The binder covers a surface of its target, the Flavobacteriaceae UPF0102 protein OO016_04365, where a helix lies alongside a beta strand and the loop leading into it. Hydrophobic side chains sit among charged ones across this surface.

Target sequence: MGDSYLLGKRGEDAAAKFLQEIGYEIIGRNYRYMKAEIDLIARKGDTLAIVEVKTRTGTPLEKVLDAIHRRKIERLLQAADHFIVSNQLQVNARFDIIWITRDRKGFKLDHIENAFYHF

Starting design, a 63-residue minibinder: MKTAEFEFGDSTFEVSADMFRSDPDDEDGDGHLILLPNGTRLVFISREDYEEAKAEILRKLAQ

Predicted starting complex, target first:
Amino acid sequence: MGDSYLLGKRGEDAAAKFLQEIGYEIIGRNYRYMKAEIDLIARKGDTLAIVEVKTRTGTPLEKVLDAIHRRKIERLLQAADHFIVSNQLQVNARFDIIWITRDRKGFKLDHIENAFYHF
Amino acid sequence: MKTAEFEFGDSTFEVSADMFRSDPDDEDGDGHLILLPNGTRLVFISREDYEEAKAEILRKLAQ
Repeated sequence: MGDSYLLGKRGEDAAAKFLQEIGYEIIGRNYRYMKAEIDLIARKGDTLAIVEVKTRTGTPLEKVLDAIHRRKIERLLQAADHFIVSNQLQVNARFDIIWITRDRKGFKLDHIENAFYHF
Repeated sequence: MKTAEFEFGDSTFEVSADMFRSDPDDEDGDGHLILLPNGTRLVFISREDYEEAKAEILRKLAQ
């Protein structure tokens, strides 16, 4: 009966399963470096997707976080660079968002590739 | 290509019959979904709700 809390945990699992179904390999989960944590790190060919998973049940929090998004993005990119160098990967990093919206019958999953291209 | 309106959550989507996906081998129960053209997935956690949605759309498209 605590489905909203459990869906938060299941959101990362659902995102990982989705990425695998579309050809990605999950090579990192909850990767921490300095003050950043990357939810999922997924690779497909020469692309390394740095994935933030967001689970919503109604969204005031998203609008509050928009104002600090650039500092978080910078920290996430720094953590991604550290991951790439430490593992000697020959890839191009891309920042993605997987947005999961809860519904009574299930959930909606949106994959937003290259979400920080304009930042 | 014919579509019908389908409500999911607080949103309405234009859905055609060929957007329905069912994977009977999915162990997590997430194998019943509508795959929209932009890549968005409307995932059902109940096979009954999935089949009801599919039947609803097929009825609308038959009009």

All structures here are computed models, and all binding outcomes are predicted from them rather than measured. Each variant makes one mutation in the template, meaning the best binder design so far.

Q: Could Leu42 to Lys give the binder a tighter hold on the target?

A: No, a looser hold is predicted, and the template is unchanged. Leu42, on the binder's fifth strand, rests against the target's Lys108. With lysine there, the binder has no reliable modelled position, possibly because a nonpolar contact gives way to neighbouring positive charges.

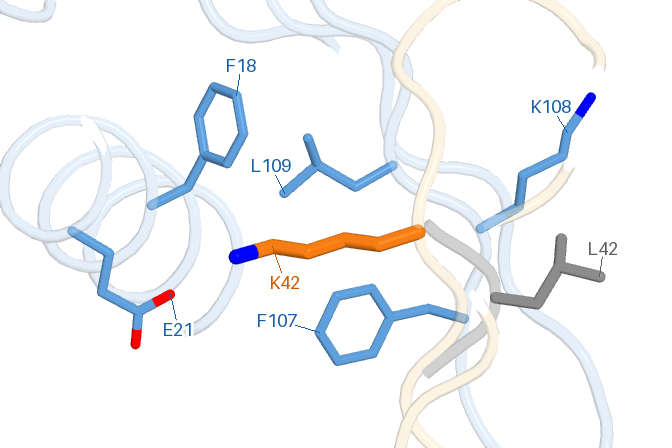
Leu42 to Lys, overlaid on the template's pose, with the old side chain in gray, the new one in orange, and target residues including Phe107, Lys108 and Leu109 in blue. In every panel, a dashed line is a polar contact in that particular model; the description keeps to bonds found in a majority of the models.

Q: A quick check on Arg41 to Lys: gain, loss, or wash?

A: A predicted loss, so the template stands. Arg41, on the same strand, touches the target's Phe18, forms a salt bridge with its Glu21 and pairs backbones with its Leu109. The variant cannot be placed with confidence. Since lysine keeps the charge, being positive is apparently not enough here.

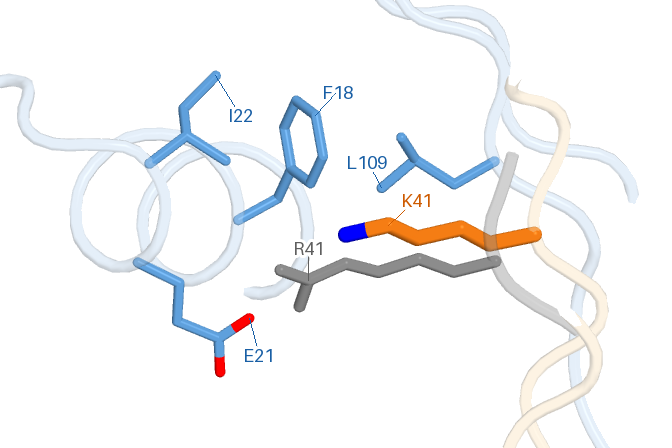
Arg41 to Lys, beside the target's Phe18, Glu21, Ile22 and Leu109.

Q: Can you comment on whether Val43 to Lys favours or disfavours binding?

A: It disfavours binding in the model and is dropped. Val43 lies against the target's Phe107, and their backbones are hydrogen bonded. The variant finds no convincing fit, plausibly because a long, charged side chain is costly to bury in hydrophobic surroundings.

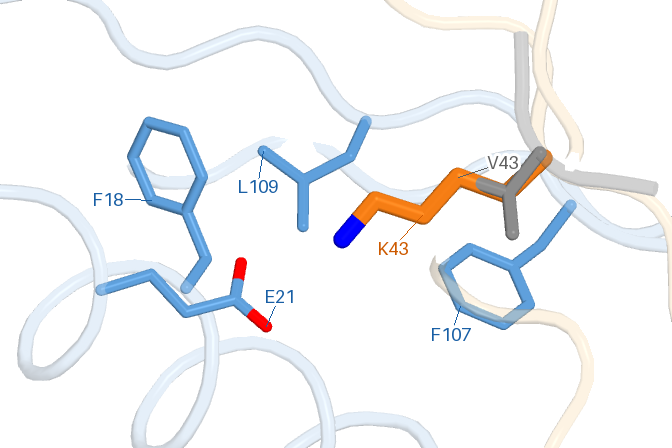
Val43 to Lys, with the target's Phe18, Glu21, Phe107 and Leu109.

Q: Would you assess whether Phe44 to Glu makes a better or a worse binder?

A: A worse binder is predicted, so Phe44 stays. This fifth-strand ring leans on the target's Lys105. Glutamate could in principle pair with that lysine, yet the modelled complex becomes uncertain, suggesting that nonpolar packing matters more here than an opposite charge.

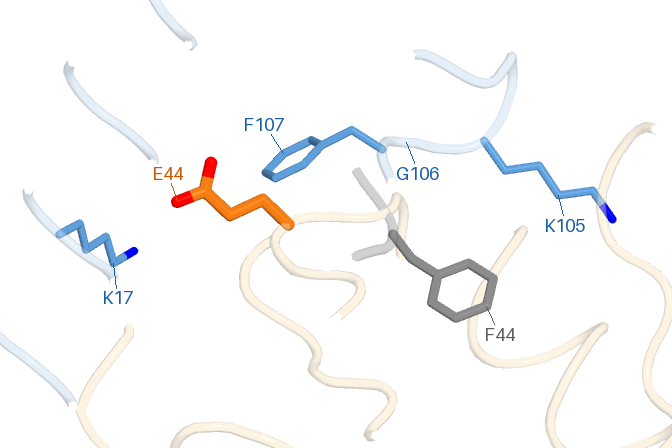
Phe44 to Glu, overlaid on the template's pose, near the target's Lys105, Gly106 and Phe107.

Q: Does Asp30 to Phe reduce binding to the target?

A: No, it increases predicted binding, and this variant becomes the template. Asp30, in a binder loop, only grazes the target's Lys17, whereas phenylalanine settles against its Ala14 and Phe107. Covering this hydrophobic patch seems to outweigh the loss of a salt bridge between binder Asp26 and target Lys17.

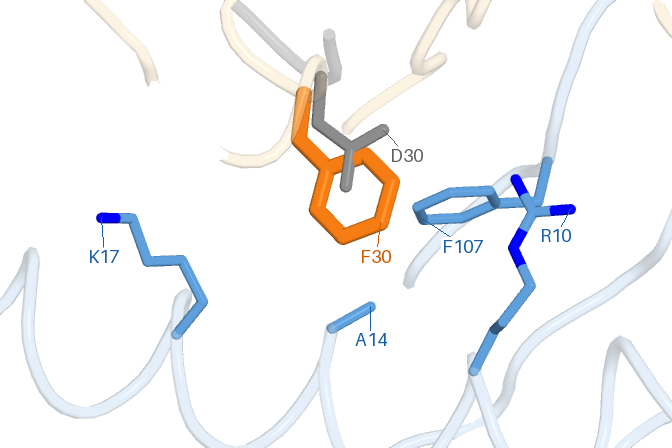
Asp30 to Phe, with the target's Arg10, Ala14, Lys17 and Phe107.

Q: Could Phe6 to Tyr tighten the binder's hold?

A: Yes, a tighter hold is predicted, and Tyr6 joins the template. Phe6, on the first strand, has no consistent target contact, while tyrosine hydrogen bonds to the target's Lys105. The added hydroxyl probably helps, though other contacts also shift. Binder Glu7 gains a backbone hydrogen bond to target Lys105, and binder Asp26 regains its bridge to target Lys17. Binder Asp28 trades its own bridge to that lysine for a backbone hydrogen bond to target Arg10.

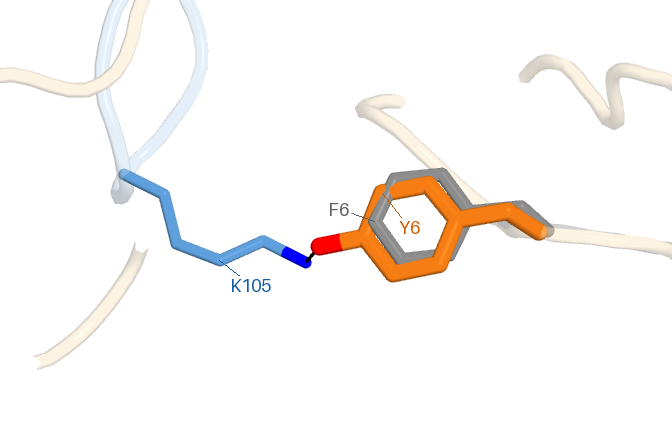
Phe6 to Tyr, beside the target's Lys105.

Q: Is Phe30 to Tyr a gain, a loss, or a wash?

A: A predicted wash, so the template keeps Phe30. Both rings contact the target's Ala14 and Phe107. Tyrosine gives up the contact that Phe30 now has with target Arg10, and binder Asp28 loses its bond to that arginine. The ring appears to be the useful part, with no net benefit from the hydroxyl.

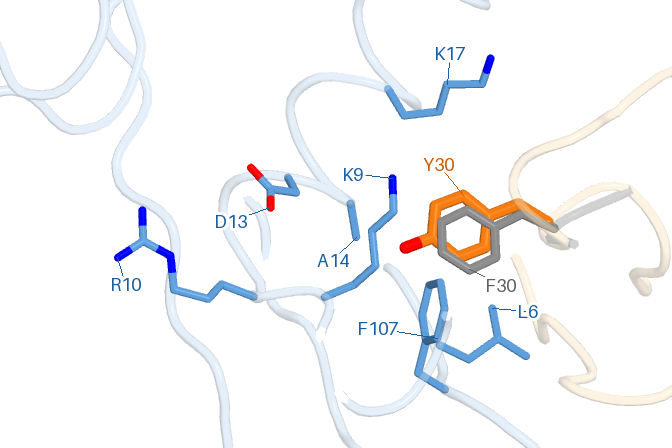
Phe30 to Tyr, among target residues including Arg10, Asp13, Ala14, Lys17 and Phe107.

Q: Does Phe44 to Asp favour or disfavour binding?

A: It strongly disfavours predicted binding and is set aside. The ring that covers the target's Lys105 is gone, and no dependable binding arrangement emerges. Both acidic replacements fare poorly, which supports a need for nonpolar surface here.

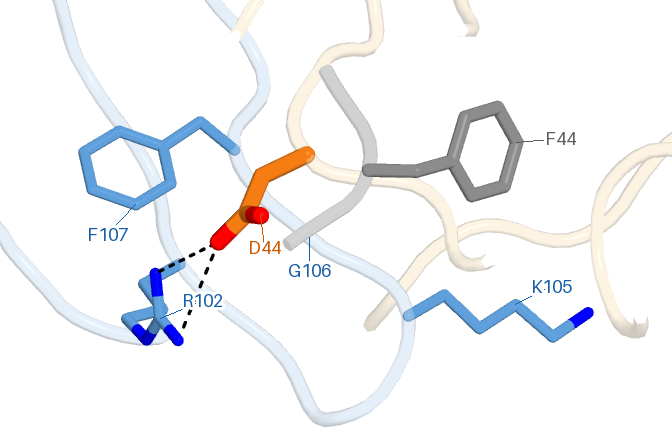
Phe44 to Asp, with the target's Arg102, Lys105, Gly106 and Phe107.

Q: Could you assess whether Arg41 to Ala makes a better or a worse binder?

A: A far better binder is predicted, and it becomes the template. Alanine gives up the salt bridge to the target's Glu21 but keeps the contact with its Phe18 and the backbone bond to its Leu109. Binder Leu35 now reaches target Phe18 and Ile22, and binder Gly39 pairs backbones with target His111. Meanwhile, the backbone bonds from binder Glu7 and Asp28 disappear, as does the packing of binder Val43 against target Phe107. A likely reading is that removing a long side chain lets its neighbours close in on the target.

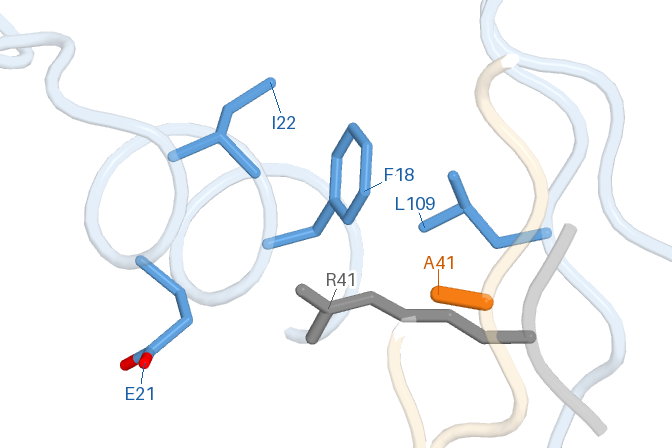
Arg41 to Ala, beside the target's Phe18, Glu21, Ile22 and Leu109.

Q: Does Phe30 to Asp reduce binding?

A: Yes, it reduces predicted binding, so Phe30 stays. In this template the ring touches the target's Arg10, Asp13, Ala14, Lys17 and Phe107. Aspartate loses that packing and brings a negative charge near target Asp13, and both effects probably hurt. A new contact between binder Val43 and target Ala14 does not compensate.

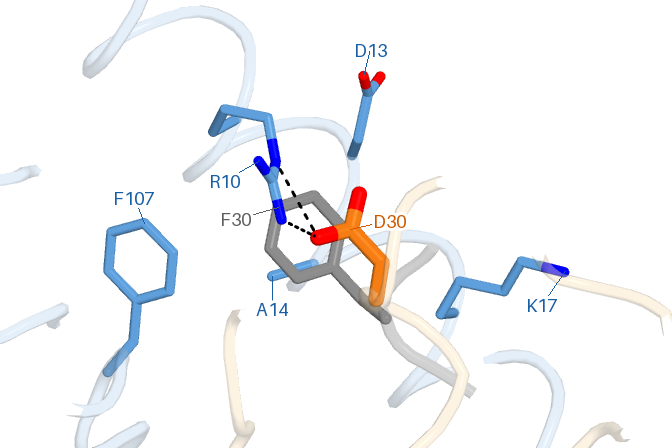
Phe30 to Asp, with the target's Arg10, Asp13, Ala14, Lys17 and Phe107.

Q: Could Asp23 to Tyr give the binder a firmer hold?

A: No, the modelled hold is looser, and Asp23 is retained. This loop residue forms a salt bridge with the target's Lys17. Tyrosine instead touches and hydrogen bonds to target Glu21, while binder Asp26 gains packing against Lys17. The charge pair seems worth more than its replacements.

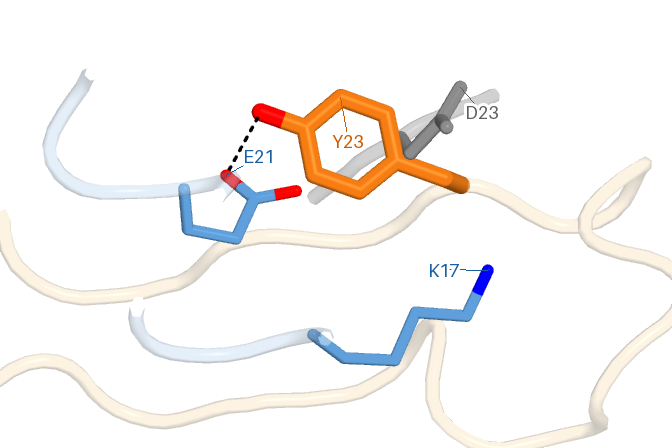
Asp23 to Tyr, near the target's Lys17 and Glu21.

Q: A quick check on Asp49 to Phe: gain, loss, or wash?

A: A wash in the prediction, leaving the template as it is. Asp49, in the binder's helix, just brushes the target's Lys105. Phenylalanine lies against that lysine, and binder Glu7 recovers its backbone bond to it. The contacts do not explain why these additions bring no benefit.

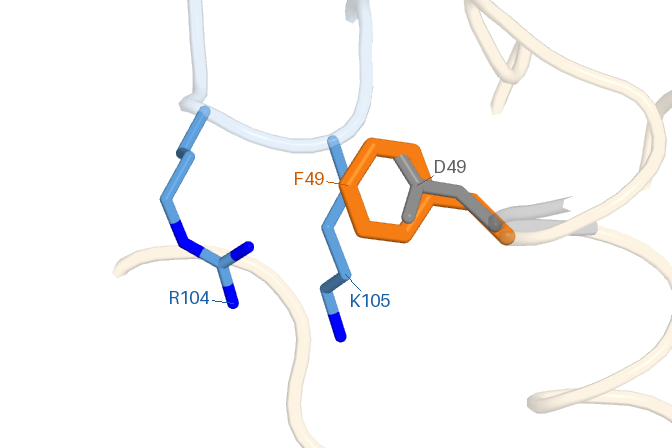
Asp49 to Phe, beside the target's Arg104 and Lys105.

Q: Would you say that Asn38 to Pro favours or disfavours binding?

A: It is predicted to do neither and is not carried forward. Asn38 sits in a loop at the fringe of the target's His111, and proline makes no lasting contact. Binder Ile45 picks up a contact with target Phe107. Position 38 probably has little to lose at the interface.

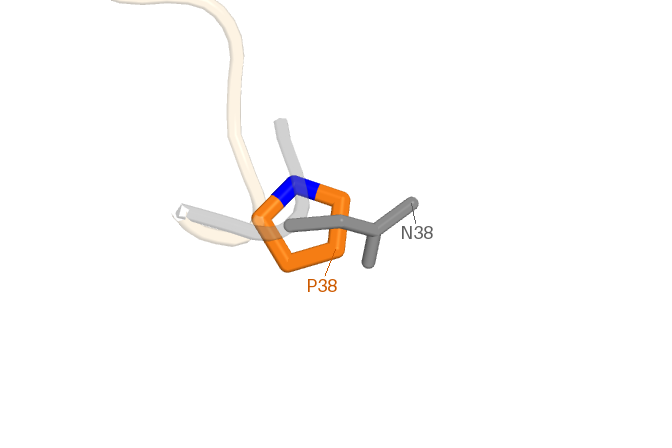
Asn38 to Pro, with no target residue close enough to be drawn.

Q: Does Ala41 to Asp turn this into a better or a worse binder?

A: A far worse binder is predicted, so Ala41 stays. Aspartate keeps the contact with the target's Phe18 and the backbone bond to its Leu109, so contacts alone do not explain the drop. It may be costly to strip water from a carboxylate beside an aromatic ring, with the target's acidic Glu21 also nearby.

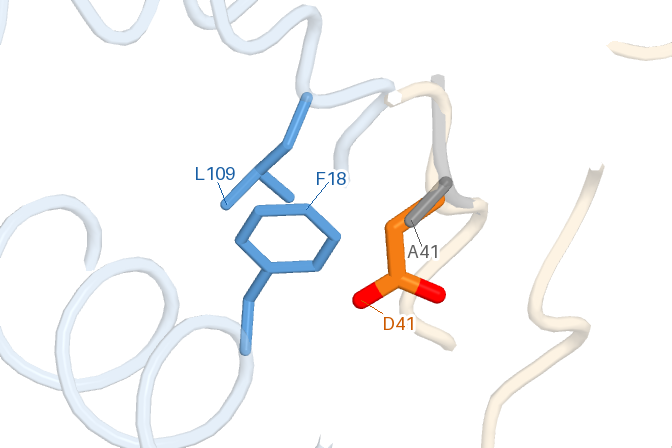
Ala41 to Asp, with the target's Phe18 and Leu109.

Q: Does Leu42 to Asp reduce binding to the target?

A: Yes, predicted binding falls sharply, and Leu42 remains. Leucine lies along the target's Lys108, and with aspartate the binder's placement is unresolved. Since both charges do poorly here, the position probably relies on nonpolar packing. Aspartate is also a poor strand former.

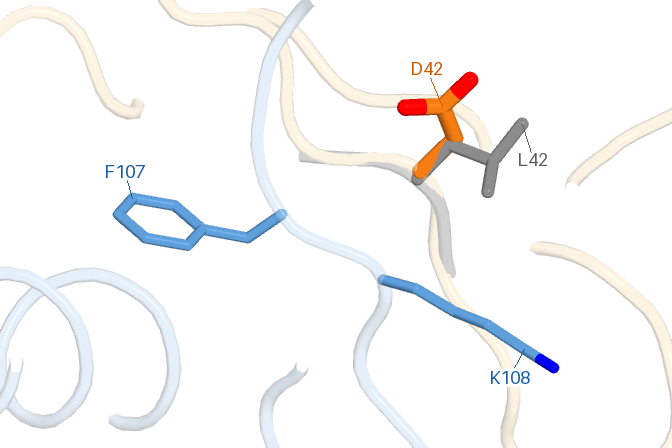
Leu42 to Asp, near the target's Phe107 and Lys108.

Q: Could Gly39 to Gln give the binder a tighter hold?

A: No, the predicted hold stays similar, and the template keeps glycine. Glutamine preserves this loop's backbone bond to the target's His111 and adds packing against that histidine and target Glu113. These extra contacts may be too exposed to contribute much.

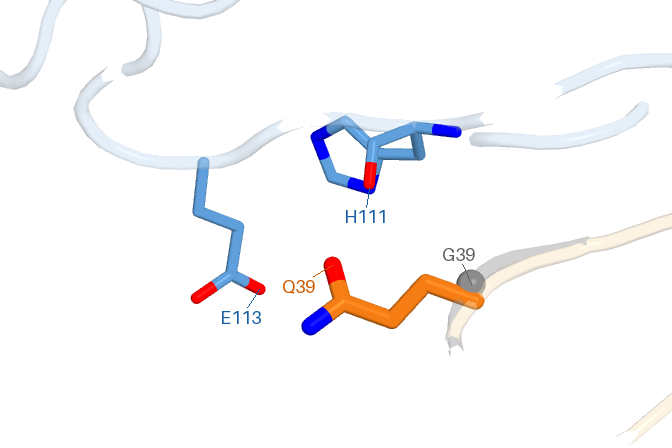
Gly39 to Gln, beside the target's His111 and Glu113.

Q: How does Val43 to Trp come out: gain, loss, or wash?

A: A large predicted loss, so Val43 stays. Valine here touches the target's Leu109 and pairs backbones with its Phe107. Tryptophan keeps both interactions and also presses on target Ala14, Lys17, Phe18 and Phe107. The added contacts may reflect crowding, with the bulky ring wedged into a space better suited to valine.

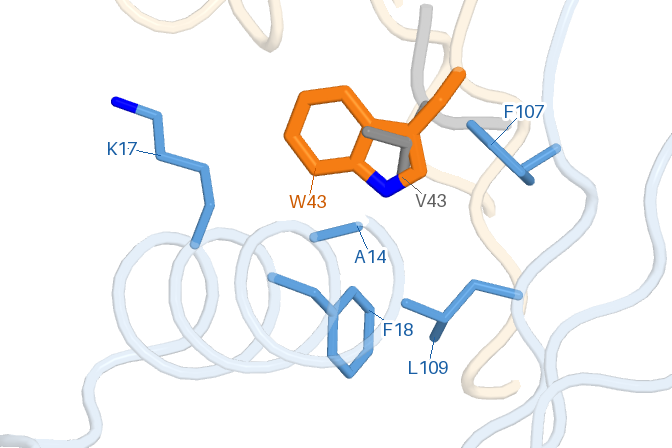
Val43 to Trp, among the target's Ala14, Lys17, Phe18, Phe107 and Leu109.

Q: Can you comment on whether Phe8 to Met favours or disfavours binding?

A: It disfavours predicted binding and is not kept. Phe8, on the first strand, spreads across the target's Asp103, Lys105, Gly106, Phe107 and Lys108. Methionine reaches only Asp103, and binder Tyr6 loses its hydrogen bond to target Lys105. A flexible chain seems a poor substitute for a broad, flat ring on this surface.

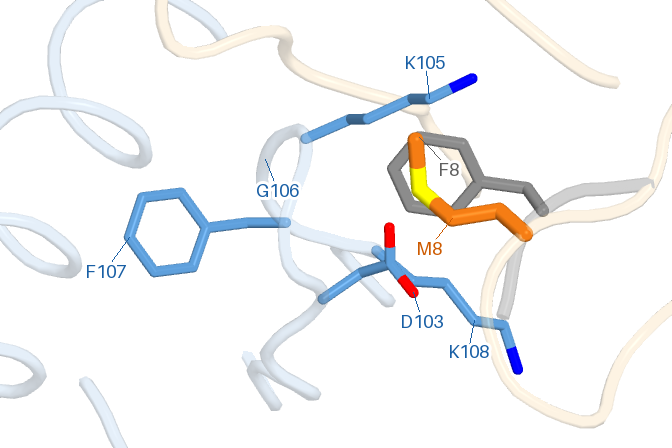
Phe8 to Met, with the target's Asp103, Lys105, Gly106, Phe107 and Lys108.

The best design overall carries Phe6 to Tyr, Asp30 to Phe and Arg41 to Ala. It is predicted to bind far better than the starting design, and its interface is modelled with confidence.

Final sequence: MKTAEYEFGDSTFEVSADMFRSDPDDEDGFGHLILLPNGTALVFISREDYEEAKAEILRKLAQ

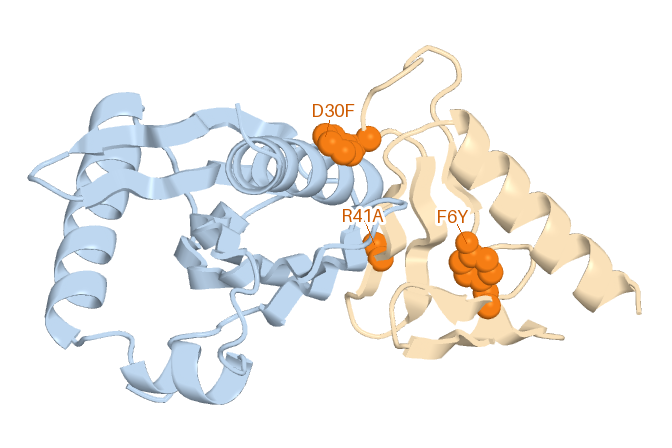
The whole final complex, with the target in pale blue, the binder in pale orange, and the side chains that differ from the start as orange spheres.

Against this target, the predictions favour a binder strand running along the target's own, with binder Gly39, Ala41, Val43 and Ile45 pairing backbones with target His111, Leu109, Phe107 and Lys105, respectively. Binder positions 41 and 43 do best with small, nonpolar side chains, and alanine at 41 appears to let binder Leu35 reach target Phe18 and Ile22. Positions 42 and 44 favour larger hydrophobic residues lying against target Lys108 and Lys105.

Around that strand, the predictions favour an aromatic ring at binder position 8 over the target's loop, and another at 30 over its Ala14 and Phe107. They also favour tyrosine at 6 to hydrogen bond with target Lys105, and aspartate at 23 to pair with target Lys17. They argue against charged side chains at binder positions 41 through 44, even opposite a complementary charge, against great bulk at 43, and against an acid at 30 beside the target's Asp13.